# Substitutions in a minibinder against a DinB family protein

The target was a DinB family protein from Alicyclobacillaceae.

Target sequence: MTKVAPFADAWLRHRLITSDILDGLTDDHALEFKPWDGAMSLRELVVHMLVAADMFTSTVQNGSFSRPNPDALPKPTTLAELRAATHDFTNRTKDQLASISDETYDKMIDTTQVFGQPLPAHALLGIMKDHEIHHKGQLFVYGRMLGMEKMPPIVRRTI

Starting binder: SEAEKLKEEVEYKKLLLLILMDFAEIAIEYFMEEALEKAEKTGGKPTKEDIKKIPKAVPRIFSSLEKFEEEFDEVKKEKKELEREDDDDDD

Computed backbone of the complex, before any changes:
């Protein structure tokens, strides 16, 4: 079992809760919902989560800070498209995590451009997971404000 | 079009800035936790190296974020100027 495997499993269980929330929405107008002026819309929040995880797993794989490709960003306009983007990015991040060797997991990654110094890969992954959990918590609020009565649990025991 | 290209660039730079701000906030906590773990291993006190690391990390993070914020602000200004030229309305 690689050092990354327990982390990747825990991250995926949190990400799948995001997918469960999206599956409970029924109206494409949900994509535009903002809880207050200046907040991210639901679409922006989910894309932010997807791209953040993708960016930091790519940074780990490349050994240095790697900006997202602006031409590859998801631009969903329907719930179906948002769910598809979530599925695609989740599989991509899952596959990227699975490729991280024990050597890479302990490697210093050149994040100087962003954090002023390098960080170990496992620290970047920990930051990625904390970020995922934080925004997942926000997404529960969006779902409730949009009228969802049944919410998934905050912790998933199975896929 | 030039207007749609700038709109997409504004959205991209905003997305990038927001992600980096979130990660920077969490990273500062990581630096503090790492220093505390080392202190536990060395008898409850952080080393001089650990102490020096914390003060340097925070200013460097702010400097990095400021550069990304400037990139975002520049593109927002370009978009606003282009909209003013196309619309004839002075806002």

All structures and binding outcomes here were computed predictions, with no experiment behind them.

Round 1. L16Y+L20R+S64A weakened the modelled interaction, so the starting binder remained the parent sequence. Tyr16 hydrogen-bonded to target Arg67, but Arg20 traded leucine's packing against target Phe56 and Phe65 for a backbone hydrogen bond to Gln113, and Ala64 let go of target Val114. Burying less aromatic surface may have outweighed the polar gains.

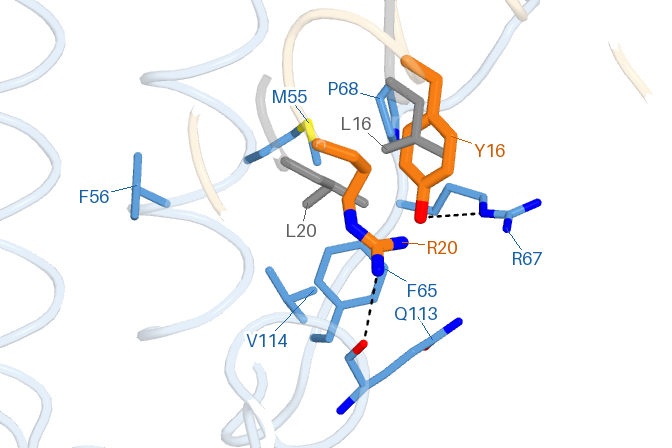
L16Y and L20R near target Phe56, Phe65, Arg67 and Gln113, with old side chains gray, new ones orange and target residues blue. Dashes in these pictures mark polar contacts in a single prediction; the text follows the consensus of the predictions, so the two can differ.

Round 2. L15Q+F31Y underperformed in silico and was dropped. Gln15 hydrogen-bonded to target Glu44 and His48 but left Val51 and Leu73, a greasy patch probably better suited to leucine. Tyr31 reached the target's Phe115 backbone while losing Leu119.

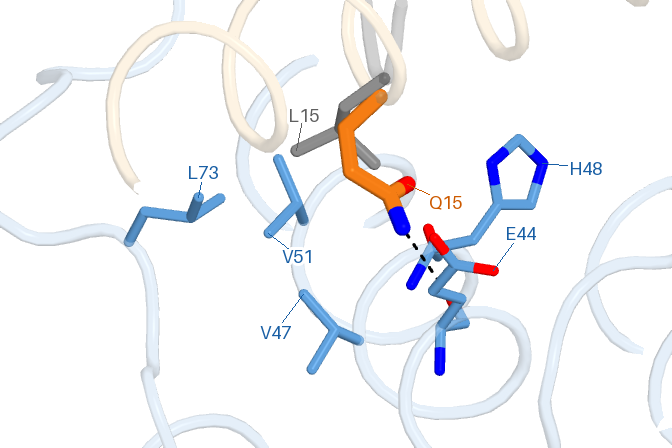
L15Q beside target Glu44, His48, Val51 and Leu73.

Round 3. With Y12T+F23A+F68E, the modelled interface deteriorated sharply. Thr12 lost the hydrogen bond to the target's Pro68 backbone, Ala23 kept only Phe56 and Phe115 of a broad target pocket, and Glu68 exchanged its packing for a salt bridge to target Arg67. Removing so much aromatic surface at once was probably too costly.

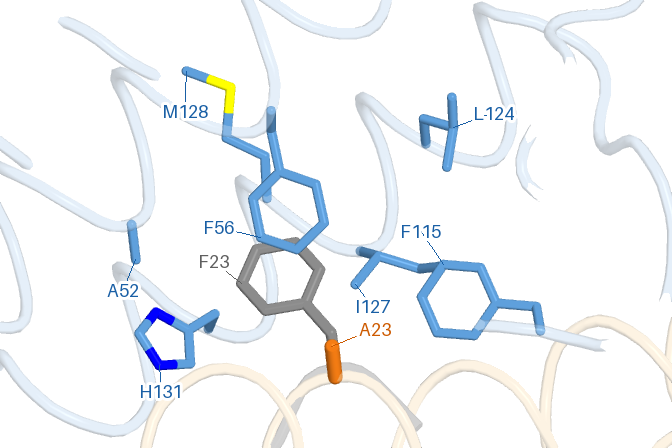
F23A among target Phe56, Phe115, Ile127 and His131.

Round 4. F23Y+A57V was predicted to bind more weakly. Tyr23 kept most of phenylalanine's contacts but lost target Ala52, while Val57 gained target Phe115. The hydroxyl may have suited that largely nonpolar pocket poorly, though its effect was not isolated.

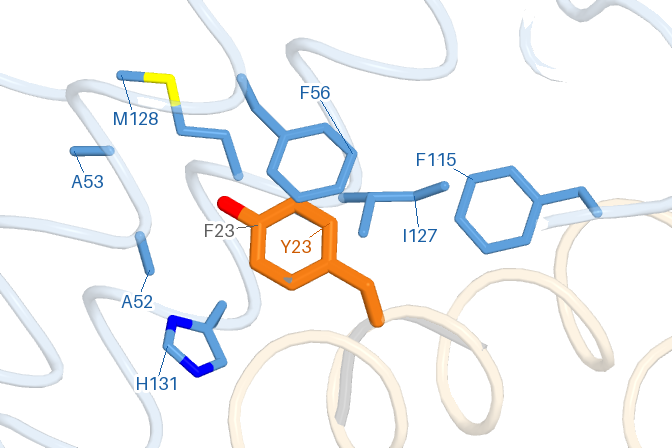
F23Y with target Ala52, Phe56, Phe115 and Met128.

Round 5. Y12I+K13V+L18R was far less likely to bind, by the model, and could not be placed reliably. In the parent sequence, Tyr12 lay against target Pro68, Pro70 and Leu73, Lys13 sat near target Arg67, and Leu18 grazed target Met40 and His48. There were no dependable new contacts to interpret.

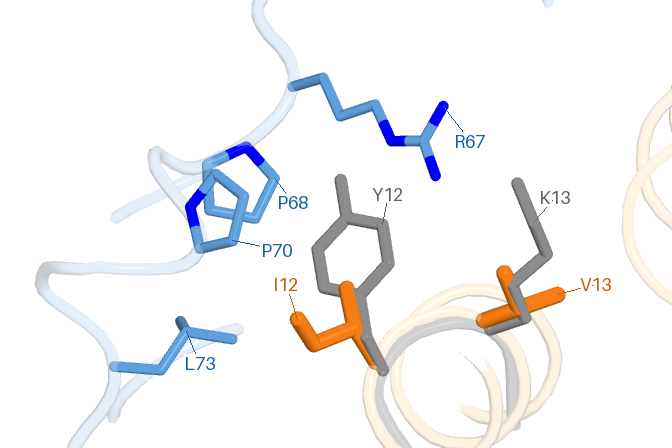
Y12I and K13V near target Arg67, Pro68, Pro70 and Leu73.

Round 6. L15F+F23R+A57F underperformed badly in silico, leaving the binding mode uncertain. Arg23 would have brought a charge into the target pocket lined by Phe56, Phe115 and Ile127, a plausible penalty, although the added bulk at binder positions 15 and 57 could also have contributed.

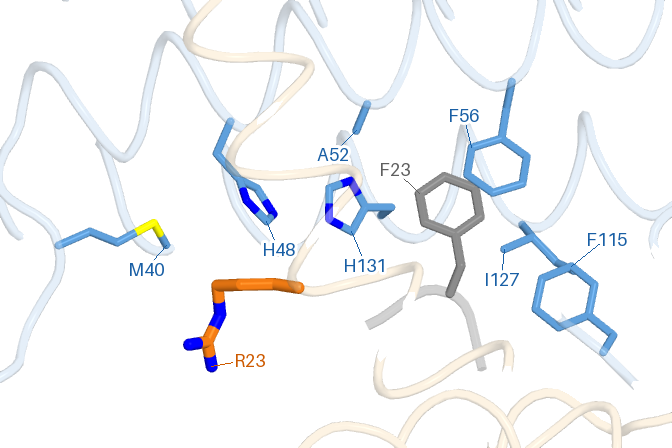
F23R, laid onto the parent sequence's pose, with target Phe56, Phe115 and Ile127.

Round 7. L15H+S64I made the modelled interaction much weaker. His15 touched target Glu44 and Val47 in place of His48 and Val51, while Ile64 added target Gln113 to its Val114 contact. As with glutamine, a more polar residue at binder position 15 seemed a poor replacement for leucine.

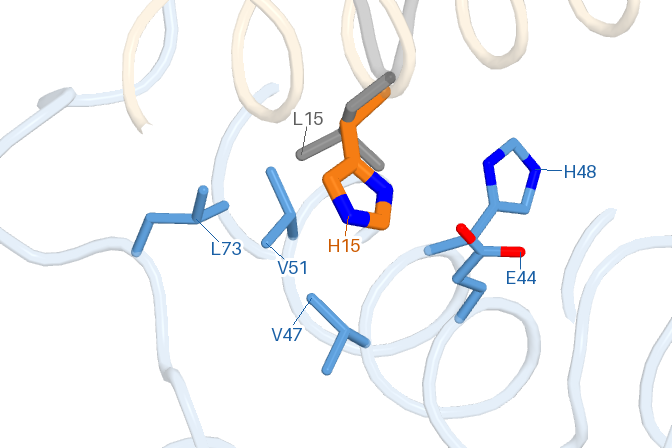
L15H beside target Glu44, Val47, His48 and Val51.

Round 8. L16Y+L18T+F68E was less likely to bind, by the model. Tyr16 and Thr18 hydrogen-bonded to target Arg67 and His48, respectively, and Glu68 paired with that arginine. However, Tyr16 left target Met55 and Glu68 left target Phe65 and Val114, suggesting that polar contacts did not repay the lost packing.

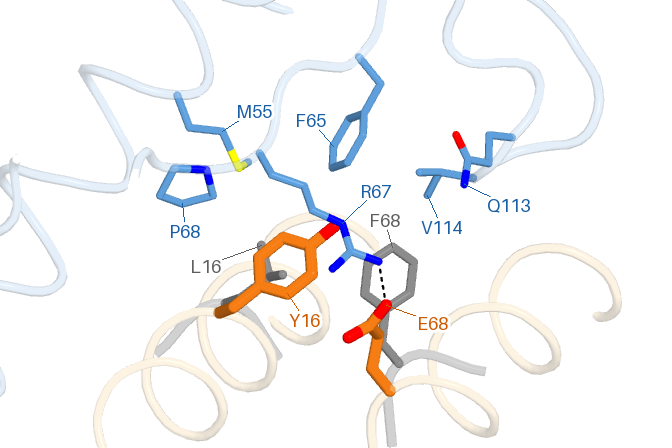
L16Y and F68E around target Met55, Phe65, Arg67 and Val114.

Round 9. After L18S+L20F+F23L, the modelled interface deteriorated. The binder shifted, with Ser18 hydrogen-bonding to target His48 and Phe20 retaining only target Phe65. Leu23 moved from target Phe115, Ile127 and His131 toward Phe65 and Val114, perhaps a poorer seating for the first helix.

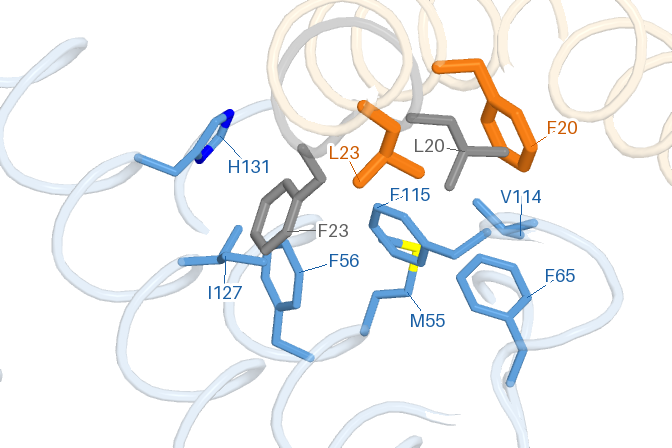
F23L and L20F among target Phe56, Phe65, Val114 and Phe115.

Round 10. D22N+S64V+F68M was predicted to bind far more weakly. Asn22 preserved aspartate's hydrogen bonds to target His48, His131 and His135, so any penalty there may have come from losing the charge. Val64 only brushed target Val114, and Met68 lost phenylalanine's packing altogether, offering other explanations.

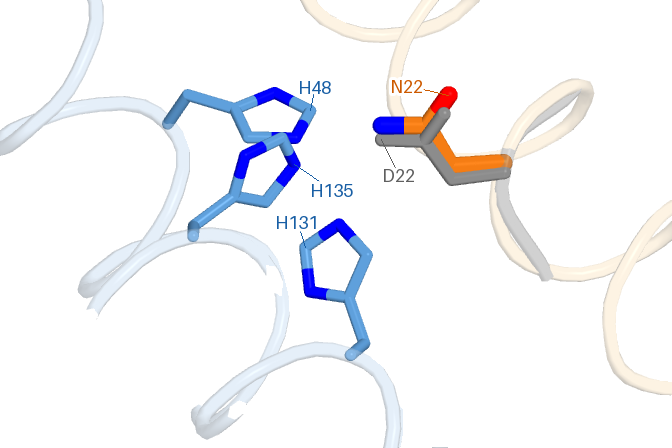
D22N facing target His48, His131 and His135.

Round 11. K13S+S64F left the modelled interaction essentially unchanged and was not kept. Ser13 removed a positive charge near target Arg67, and Phe64 rested on target Gly116 instead of Val114. Any relief of repulsion was apparently small or offset.

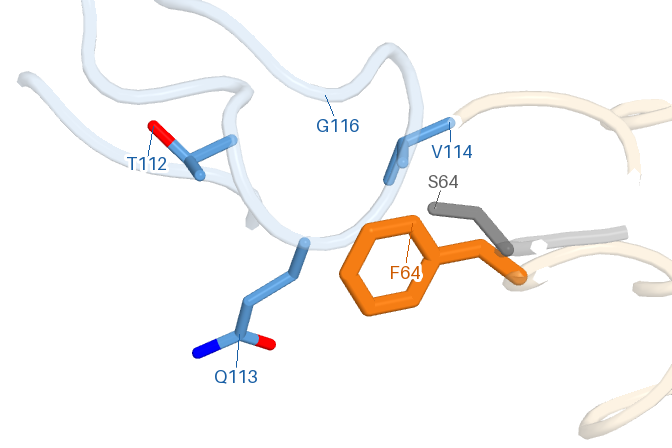
S64F near target Val114 and Gly116.

Round 12. Y12A+F23A+F68H underperformed the parent sequence in silico. Ala12 held only target Pro70, Ala23 again fell short of target Ile127 and His131, and His68 merely skimmed target Arg67 and Gln113. Each substitution reduced packing, so none could be singled out.

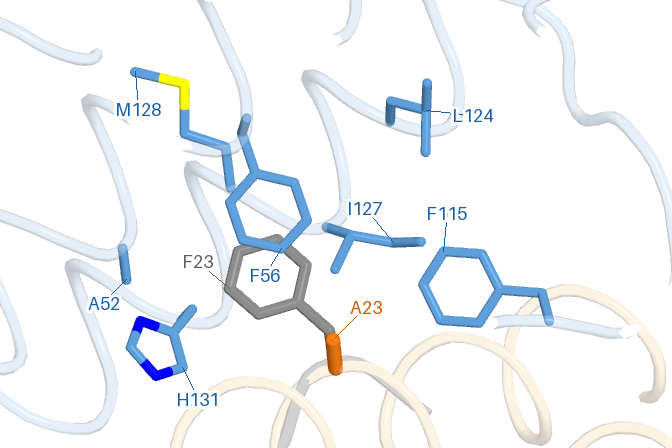
F23A with target Phe56, Phe115, Ile127 and His131.

Round 13. With F23A+F31L+E71K, the modelled interaction got weaker. Leu31 preserved the contacts with target Gln117 and Leu119, but Ala23 reached only target Phe56 and Phe115, and Lys71 broke the salt bridge to target Arg67. Nothing appeared to compensate for those losses.

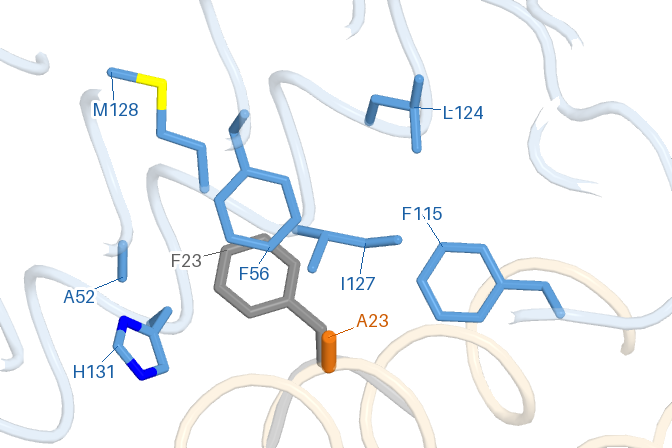
F23A beside target Ala52, Phe56, Phe115 and Met128.

Round 14. L15P+L20W+I61V was much less likely to bind, by the model, and no trustworthy complex emerged. Proline probably disturbed the helix where Leu15 had met target His48, Val51 and Leu73. Trp20 may have crowded target Phe65, and Val61 shortened a side chain that had touched target Phe115.

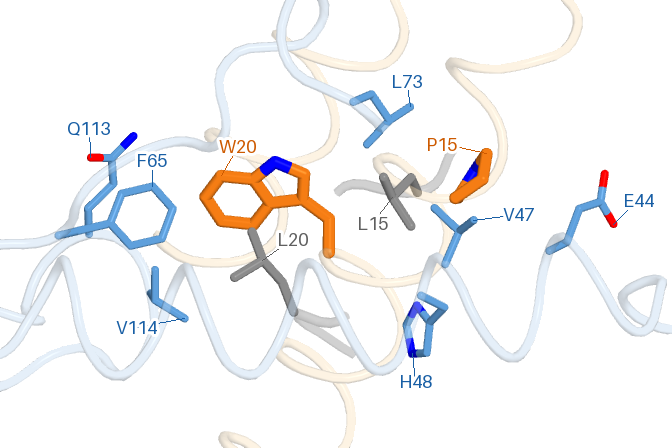
L15P and L20W near target His48, Phe65, Leu73 and Val114.

Round 15. L18E+L20I+F68W was predicted to bind about as well as the parent sequence, which was retained. Glu18 stayed peripheral, and Ile20 kept only target Val114. Trp68 covered target Phe65 and Arg67 and hydrogen-bonded to the Gln113 backbone, possibly balancing that loss.

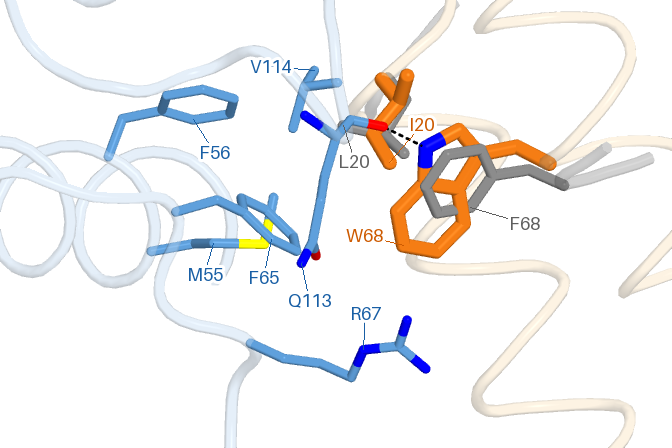
F68W and L20I around target Phe65, Arg67, Gln113 and Val114.

Round 16. A27L+P55K improved the modelled interface and became the parent sequence. Where Ala27 had touched only target Phe115, Leu27 also reached Leu119 and Ile127, plausibly filling spare hydrophobic space. Binder position 55 made no lasting target contact before or after, although replacing proline may have steadied the second helix.

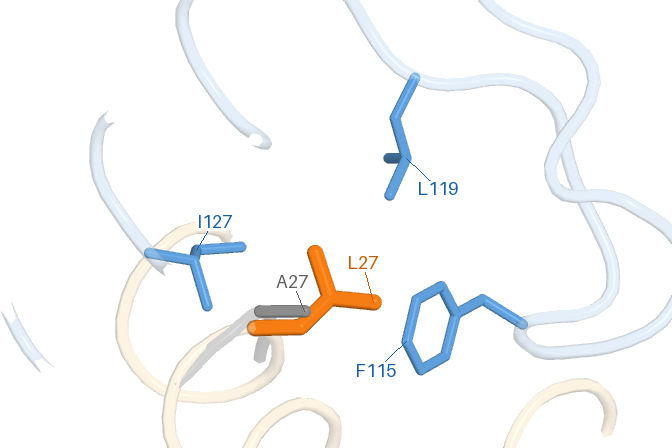
A27L among target Phe115, Leu119 and Ile127.

Round 17. F23A+A57K+S64L outperformed the new parent sequence in silico and was carried forward. Ala23 once more kept only target Phe56 and Phe115. Leu64 gave up serine's hydrogen bond to the target's Gly116 backbone but spread across Gln113, Val114 and Phe115, while Lys57 settled against target Gln117. These gains, with Leu27 already covering target Ile127, may have made the ring dispensable; alanine itself was not shown to help.

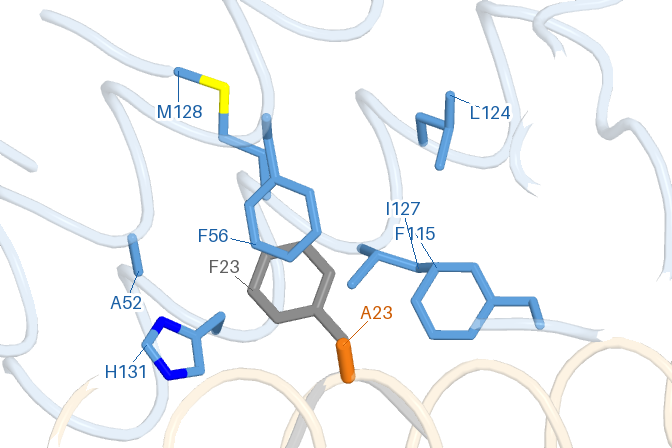
F23A facing target Phe56, Phe115, Ile127 and Met128.

Round 18. A24S+P59K+F68Y strengthened the modelled interaction and was adopted. Tyr68 kept phenylalanine's packing against target Val114 and added a hydrogen bond to the Gln113 backbone. Ser24, like alanine, only grazed target Phe115, and Lys59 replaced a helical proline without engaging the target. Either the new bond or a more regular helix could have explained the gain.

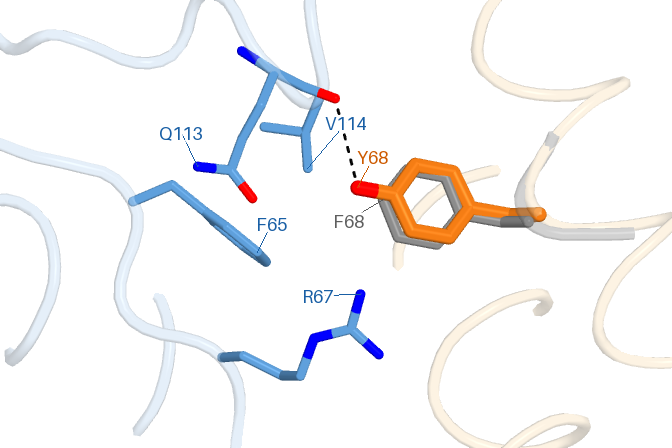
F68Y beside target Phe65, Arg67, Gln113 and Val114.

The best design carried F23A+A24S+A27L+P55K+A57K+P59K+S64L+F68Y and was predicted to bind far more tightly than the start, with a confidently modelled interface.

Final binder: SEAEKLKEEVEYKKLLLLILMDASEILIEYFMEEALEKAEKTGGKPTKEDIKKIKKKVKRIFSLLEKYEEEFDEVKKEKKELEREDDDDDD

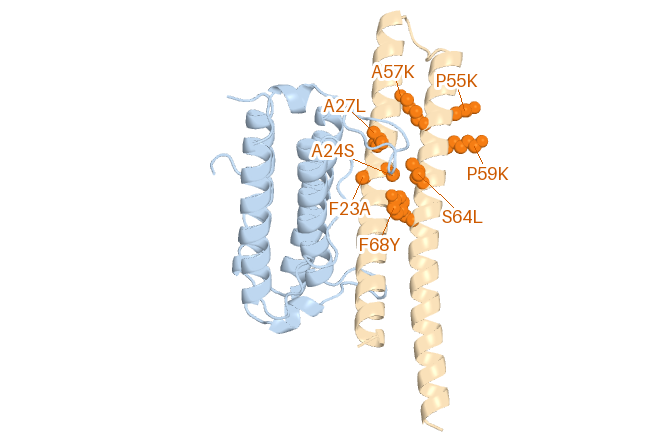
The final complex, with the target pale blue, the binder pale orange and side chains that differ from the start as orange spheres.

The predictions favored a first helix that kept aromatic Tyr12 against target Pro68 and Pro70, aliphatic Leu15 and Ile19 over target His48 and Val51, and acidic Asp22 among the target histidines. Further along, binder Leu20, Ile26, Leu27, Tyr30 and Phe31 covered the hydrophobic target surface of Val114, Phe115, Leu119 and Ile127. On the second helix, they favored nonpolar Ile61 and Leu64 against the target loop around Phe115, an aromatic hydrogen-bond donor at position 68, and lysines in place of prolines.

The designs they disfavored put polar residues or proline at binder position 15, shrank Tyr12, neutralized Asp22, or placed charges at positions 20, 23 or 68. Alanine at binder position 23 fared well only alongside added packing nearby. Because substitutions always came in groups, these preferences remained inferences, but the model generally favored hydrogen bonds that supplemented hydrophobic packing over those that displaced it.